The surface this binder covers is a largely hydrophobic patch with charged residues along its rim, formed by two mostly helical stretches of the target. That target is a light-independent protochlorophyllide reductase subunit B-like C-terminal domain-containing protein from unclassified Candidatus Omnitrophota, and the binder is a helical minibinder of 94 residues.

Target sequence: MDWEKSVEEKFKRLLEKVPVFLRGMAEEKVSRKAESLAGKEGRPQVTEKDMVDAFFAETPFGFHGPMKNDMKDLGIDYTKYGHVR

Starting binder sequence: SARRMFNIIYESFRLLFQEIKEKKSLPEKIKKEMLKRLEKFRKKGRKIVKKEGDKEGKRKVKKELAKLASFARKVFEKYGMPLLVEFLDFAESS

Co-folded model of the target and the binder:
Amino acid sequence: MDWEKSVEEKFKRLLEKVPVFLRGMAEEKVSRKAESLAGKEGRPQVTEKDMVDAFFAETPFGFHGPMKNDMKDLGIDYTKYGHVR
Amino acid sequence: SARRMFNIIYESFRLLFQEIKEKKSLPEKIKKEMLKRLEKFRKKGRKIVKKEGDKEGKRKVKKELAKLASFARKVFEKYGMPLLVEFLDFAESS
Repeated sequence: MDWEKSVEEKFKRLLEKVPVFLRGMAEEKVSRKAESLAGKEGRPQVTEKDMVDAFFAETPFGFHGPMKNDMKDLGIDYTKYGHVR
Repeated sequence: SARRMFNIIYESFRLLFQEIKEKKSLPEKIKKEMLKRLEKFRKKGRKIVKKEGDKEGKRKVKKELAKLASFARKVFEKYGMPLLVEFLDFAESS
């Protein structure tokens, strides 16, 4: 499934901030979830909302704090998609 | 595929165990047991993905993962790494 170009670049940058031992599983689980979210609505491309929702859905709760900080550092405003600061 | 799932899981545990052994003061016996359990998972996982179809392979890999995760959970809890238990839950979730 295609990703919006800027969203794919942000996804890769977020993965670079994930600890190396988590990175392979995070990439697999988050990309699969994001593509599922787009597919459920019949959309041909993964959007920033899909990617952010997928990260929140798949990331263990203990890692949400660092994940939110990483998103802020990359200019990703997750609160506009309904996620708590 | 079962092979891809196994490879991703194995590499994640290998990297985590390597980091823990390098950065934590652990008894030598525990370090040796960690290597032993990781190697056992590797050997069994490789045989499973060579022998089984994809669905049965995934099921058997998850069964072996549960054994490795059960061991790792005890180590993480005993040696002050309880937050890494979430990694185990992450690994065991499909």

The binder's first helix lies along the target stretch from V20 to E28. Its fourth helix shares part of that stretch and also reaches target K29, P60 and G62. All structures and binding effects here are computed, not measured, and may be mistaken. Each mutant is compared with the reference, the best design so far, which at first is the starting binder.

## Mutant 1: F90→V

Can a small branched side chain replace an aromatic ring in the binder's fourth helix?

Prediction: F90→V is very harmful. The phenylalanine rests against target L22, M25, A26, K29 and P60, while valine no longer reaches L22 or A26. Backbone hydrogen bonds from binder positions 90 and 93 to target K29 also disappear. Valine is probably too small for this site.

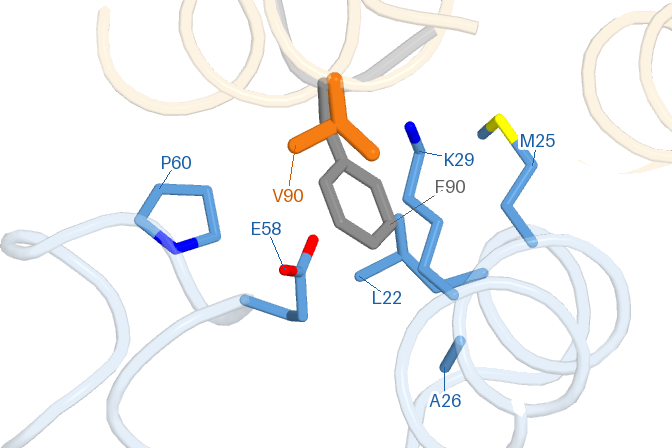
F90→V among target L22, M25, A26, K29, E58 and P60, with the old side chain gray, the new one orange and target residues blue. In every panel, a dashed line is a polar contact in that particular model; the discussion ignores those that don't recur across predictions.

## Mutant 2: I9→L

What does moving a side-chain branch do in the first helix?

Prediction: I9→L is harmless but brings no clear gain. Isoleucine has no lasting contact with the target, and the similarly hydrophobic leucine only grazes target M25. The starting binder remains the reference.

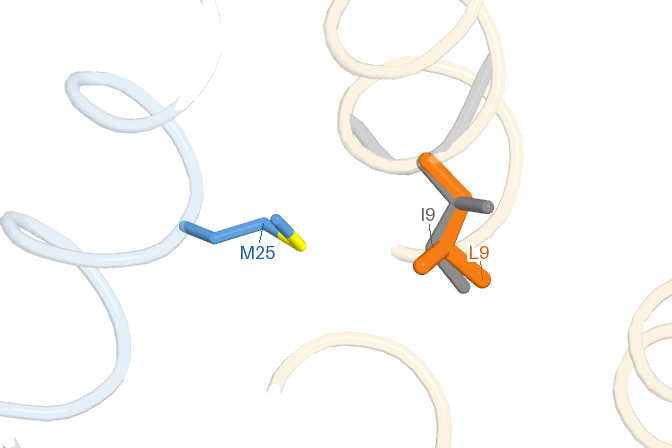
I9→L beside target M25.

## Mutant 3: R4→M, F90→W, A91→M

How does the binder fare with one charge removed and two interface residues enlarged?

Prediction: The modelled interface deteriorates sharply, and the binder cannot be placed reliably. Methionine cannot keep the salt bridge between binder R4 and target E28. Binder F90 and A91 both lie against target M25, where larger replacements might crowd each other, but the effects are not separated here.

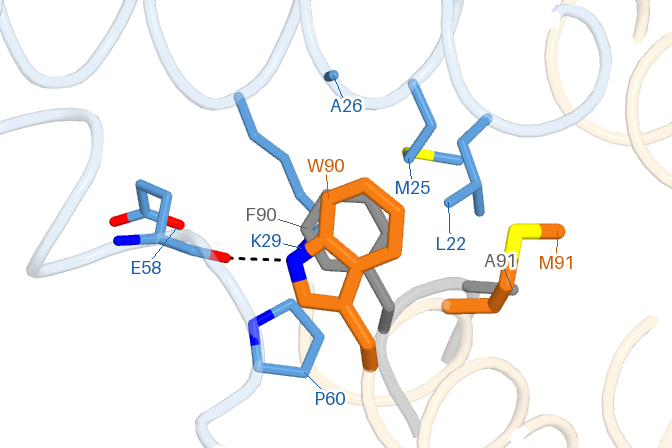
F90→W and A91→M with target L22, M25, A26, K29, E58 and P60.

## Mutant 4: I8→R, I9→V, A66→S

Does an arginine near target E28, together with two milder changes, suit the interface?

Prediction: The combination is strongly unfavorable and leaves the binding position uncertain. Binder I8 had covered target G24, M25 and E28, whereas I9 and A66 made no consistent contact. Putting a charge against G24 and M25 is a plausible cause, though it is not tested alone.

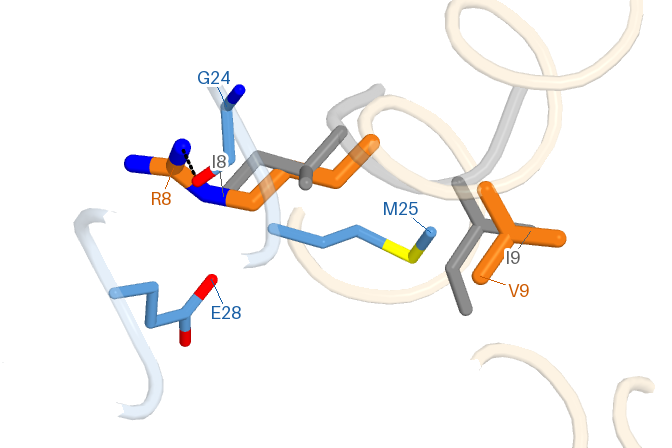
I8→R and I9→V near target G24, M25 and E28.

## Mutant 5: E86→L

What happens when a glutamate in the fourth helix becomes hydrophobic?

Prediction: E86→L is harmful. Glutamate leans on target P60 and hydrogen bonds to the backbone of G62. Leucine gives up both for contact with target F63, which apparently does not repay the loss.

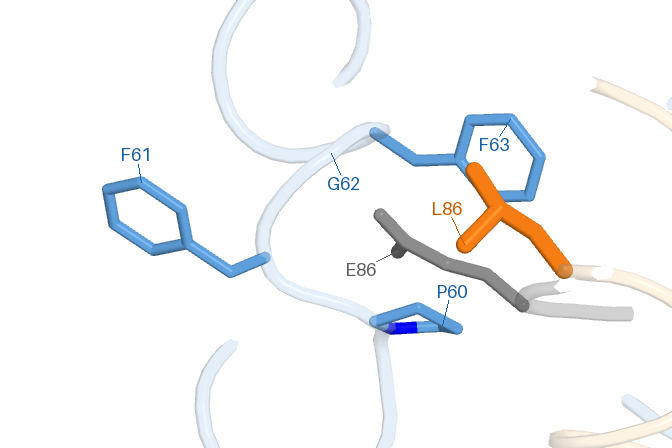
E86→L beside target P60, F61, G62 and F63.

## Mutant 6: E19→M, F87→M, A91→R

How do long, flexible side chains fare around target F21 and M25?

Prediction: These changes are highly unfavorable, and no dependable arrangement of the complex emerges. In the reference, binder E19 touches target F21, binder F87 covers F21, L22 and M25, and binder A91 meets M25. Losing the ring or bringing a charge onto this patch could each contribute.

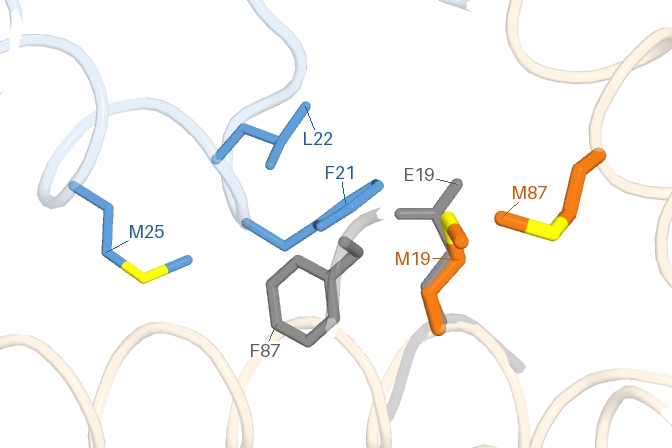
F87→M and E19→M, laid onto the reference pose, with target F21, L22 and M25.

## Mutant 7: R4→M

Taken alone, what does replacing the arginine near the start of the first helix do?

Prediction: R4→M does great harm, enough to leave the binder's placement in doubt. Arginine forms a salt bridge with target E28, and methionine offers length without charge, so the charge pair appears important. This change alone could account for the result of mutant 3.

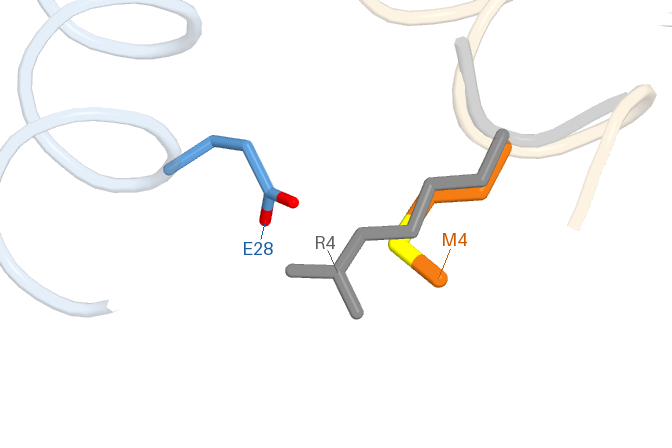
R4→M opposite target E28.

## Mutant 8: I9→L, F87→V, F90→Y

What if I9→L returns while one phenylalanine shrinks and another gains a hydroxyl?

Prediction: The modelled interface improves, and all three changes enter the reference. Binder Y90 keeps the phenylalanine's contacts and adds target E58, with a hydrogen bond to its backbone, presumably through the hydroxyl. Binder V87 still meets target F21 and L22 but exchanges M25 for F63. Binder L83 now settles against target G62 and F63, while binder S12 loses its hydrogen bond to the F21 backbone.

Since I9→L alone is neutral, the gain probably comes from the fourth helix, although neither change there can be credited individually.

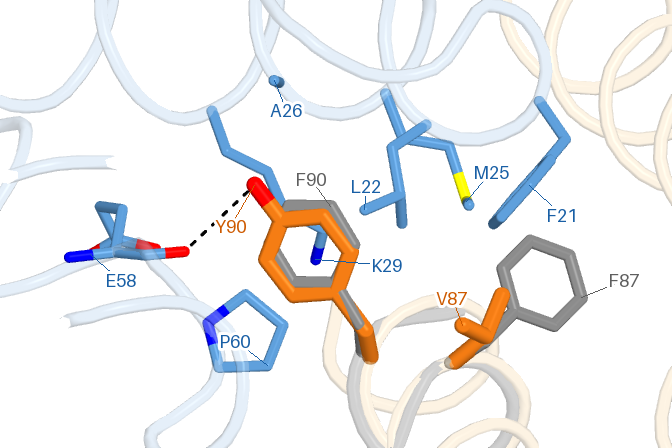
F90→Y and F87→V with target F21, L22, M25, A26, K29, E58 and P60.

## Mutant 9: S12→F, L83→A, V87→Y

Can the interface take two new rings while a leucine is trimmed?

Prediction: This set is very harmful, with no trustworthy bound position. Binder S12 had sat against target M25, and binder V87 against F21, L22 and F63, where these rings may not fit. Alanine is also unlikely to reach target G62 and F63 as L83 did.

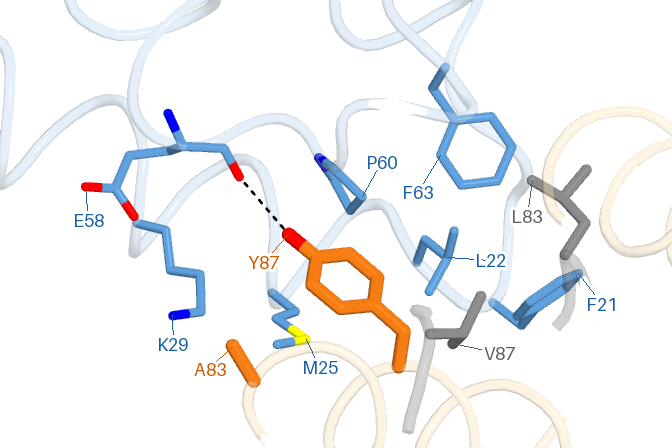
V87→Y and L83→A with target F21, L22, M25, K29, E58, P60 and F63.

## Mutant 10: Y90→G

What follows from removing the side chain at binder position 90?

Prediction: With Y90→G the modelled interface deteriorates severely, and the binder has no well-defined placement. Glycine cannot replace a ring that spans from target L22 and M25 to E58 and P60, and it may also loosen the helix. As with F90→V, the site seems to need filling.

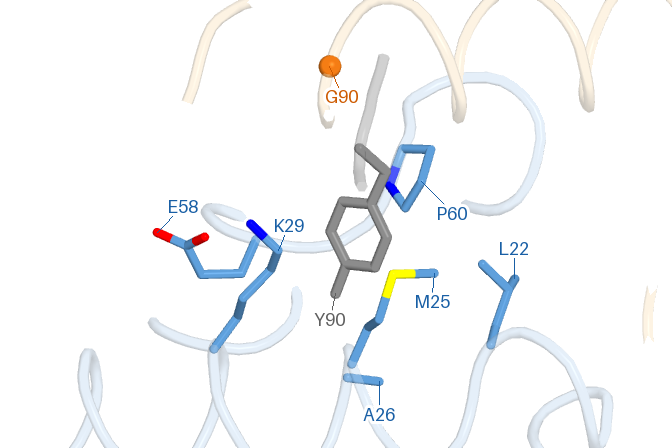
Y90→G, laid onto the reference pose, with target L22, M25, A26, K29, E58 and P60.

## Mutant 11: V87→L

Does one extra carbon matter at binder position 87?

Prediction: V87→L is strongly unfavorable. Leucine touches target F21, L22 and F63, just as valine does. Binder L84 loses contact with target F21, while binder S12 regains its hydrogen bond to that residue's backbone. These shifts suggest slightly different seating but do not explain so large a loss.

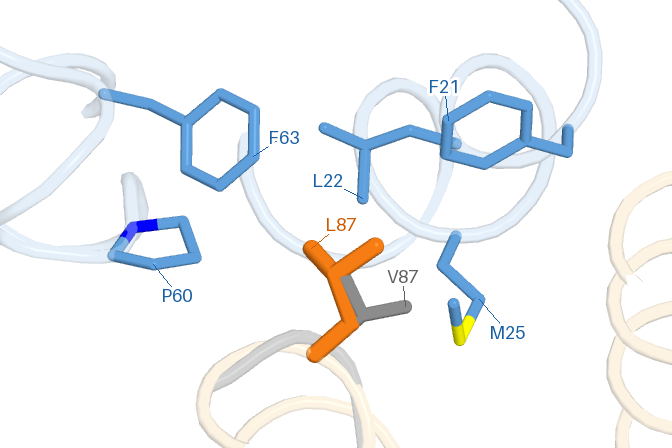
V87→L among target F21, L22, M25, P60 and F63.

## Mutant 12: L68→F

What does a larger hydrophobic residue do in the binder's third helix?

Prediction: L68→F is helpful and joins the reference. Neither side chain has a steady contact with the target, and the only difference at the interface is that binder L84 leaves target F21. The contacts do not explain the gain; better packing within the binder is one possibility.

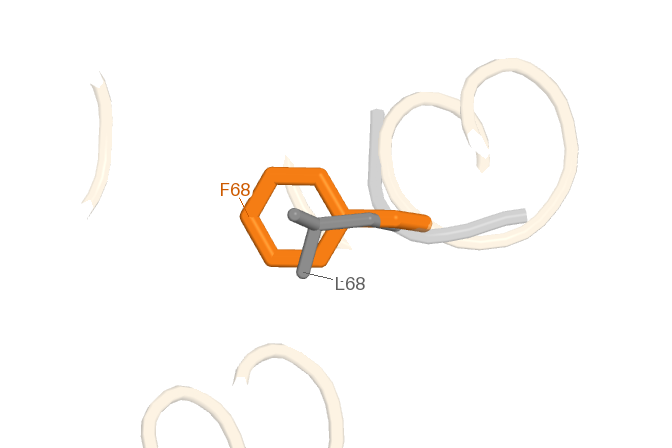
L68→F, with no target residue near enough to be drawn.

## Mutant 13: L15→V, L83→Y, E86→T

How do two shorter side chains and a tyrosine affect the edges of the interface?

Prediction: The modelled interface deteriorates greatly. Binder V15 still touches target V20 and F21, but Y83 loses the leucine's hold on target G62 and F63. Binder E86, which in the reference hydrogen bonds to the backbone of target F61 and G62, gives way to a threonine that simply rests on P60 and F63.

Binder S12, V87 and Y90 also lose target M25, F63 and E58, respectively, suggesting that the disturbance spreads beyond the changed positions.

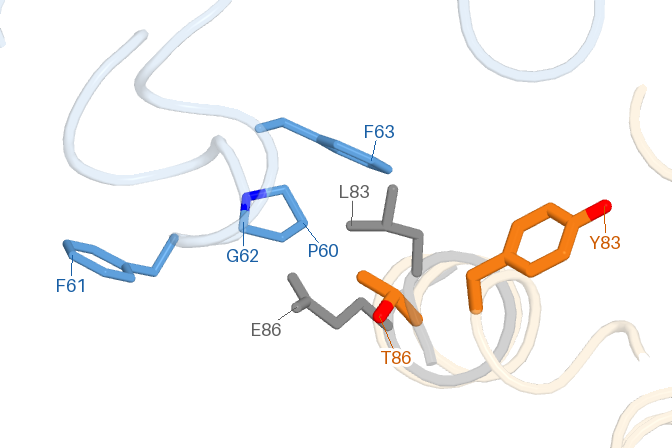
E86→T and L83→Y beside target P60, F61, G62 and F63.

## Mutant 14: F17→L, K31→F, V75→I

What comes of one change in each of the binder's first three helices?

Prediction: Together they are favorable, and all are carried into the reference. None of these positions keeps contact with the target before or after, so the interface offers no explanation. They may alter how the binder's helices fit together, but their separate contributions are unknown.

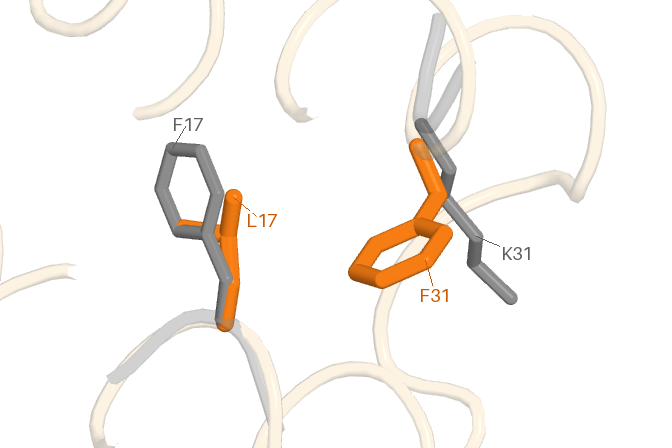
F17→L and K31→F, with no target residue close enough to show.

## Mutant 15: R42→Y, V87→F, Y90→W

How does the target receive bulkier residues at binder positions 87 and 90, along with a tyrosine in the second helix?

Prediction: The changes are very harmful. Binder F87 trades target F63 for M25. Binder W90 keeps the hydrogen bonds but no longer nestles against target E58, and binder S12 loses M25. Position 42 stays off the interface. The larger pair may fit less well around target E58 and F63.

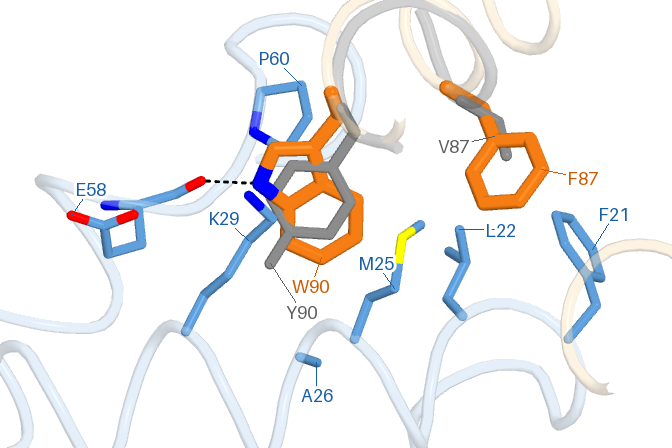
Y90→W and V87→F with target F21, L22, M25, A26, K29, E58 and P60.

## Mutant 16: V87→F, Y90→W, A91→V

What if the same aromatic pair comes with a valine at binder position 91?

Prediction: This too is highly unfavorable. Binder positions 87 and 90 again lose their packing with target F63 and E58. Binder V91 only brushes target M25, and binder S12 leaves it. New contacts from binder L9, S12 and E86 to target M25, the F21 backbone and P60, respectively, do not compensate. The shared aromatic pair is the likely problem, though it is not isolated.

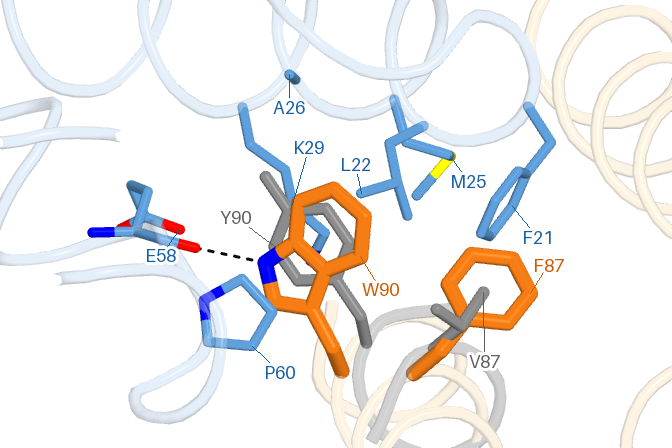
Y90→W and V87→F amid target F21, L22, M25, A26, K29, E58 and P60.

## Mutant 17: I8→Y, E19→D, L83→F

Can rings replace two aliphatic side chains while an acid is shortened?

Prediction: The modelled interface deteriorates steeply, leaving no reliable binding geometry. Rings may be too bulky where binder I8 met target G24, M25 and E28, or where binder L83 met G62 and F63. Aspartate may also fall short of target F21, which the glutamate touched.

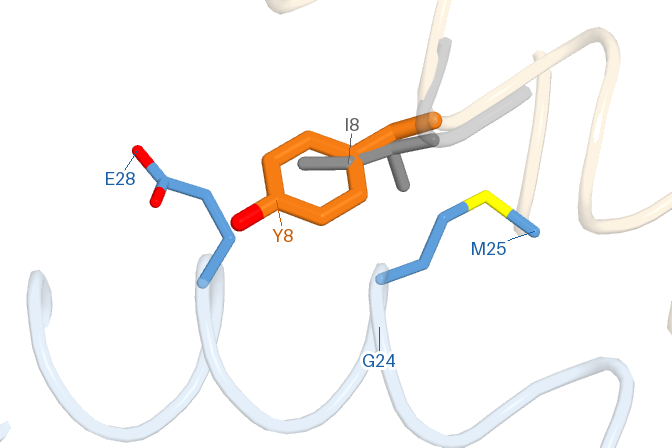
I8→Y beside target G24, M25 and E28.

## What the target wants

The best design is mutant 14, which is predicted to be far more favorable than the start. It carries I9→L, F17→L, K31→F, L68→F, V75→I, F87→V and F90→Y.

Final binder sequence: SARRMFNILYESFRLLLQEIKEKKSLPEKIFKEMLKRLEKFRKKGRKIVKKEGDKEGKRKVKKELAKFASFARKIFEKYGMPLLVEVLDYAESS

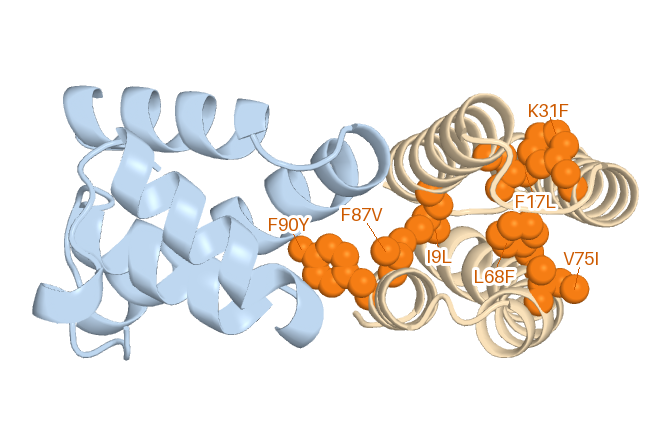
The whole final complex, with the target pale blue, the binder pale orange and side chains that differ from the start as orange spheres.

The predictions favor a fourth helix that bridges both target stretches. At binder position 90 they favor an aromatic ring over target L22, M25, A26, K29 and P60, best seen as a tyrosine that also hydrogen bonds to the E58 backbone. Its preferred partner is a compact valine at 87, against target F21, L22 and F63. Nearby, binder L83 covers target G62 and F63, and a glutamate at 86 bonds to the backbone of F61 and G62.

In the first helix, they favor an arginine at 4 paired with target E28. The best design also keeps binder I8 and the small S12 and A91 around target M25, and binder L15, L16 and E19 around F21, though none is tested alone. Changes away from the interface can help as well.

The predictions argue against shrinking binder position 90, lengthening V87 beside Y90, or making R4 or E86 hydrophobic. Less certainly, since the changes come in groups, they disfavor tryptophan at 90 and added bulk or charge around target M25.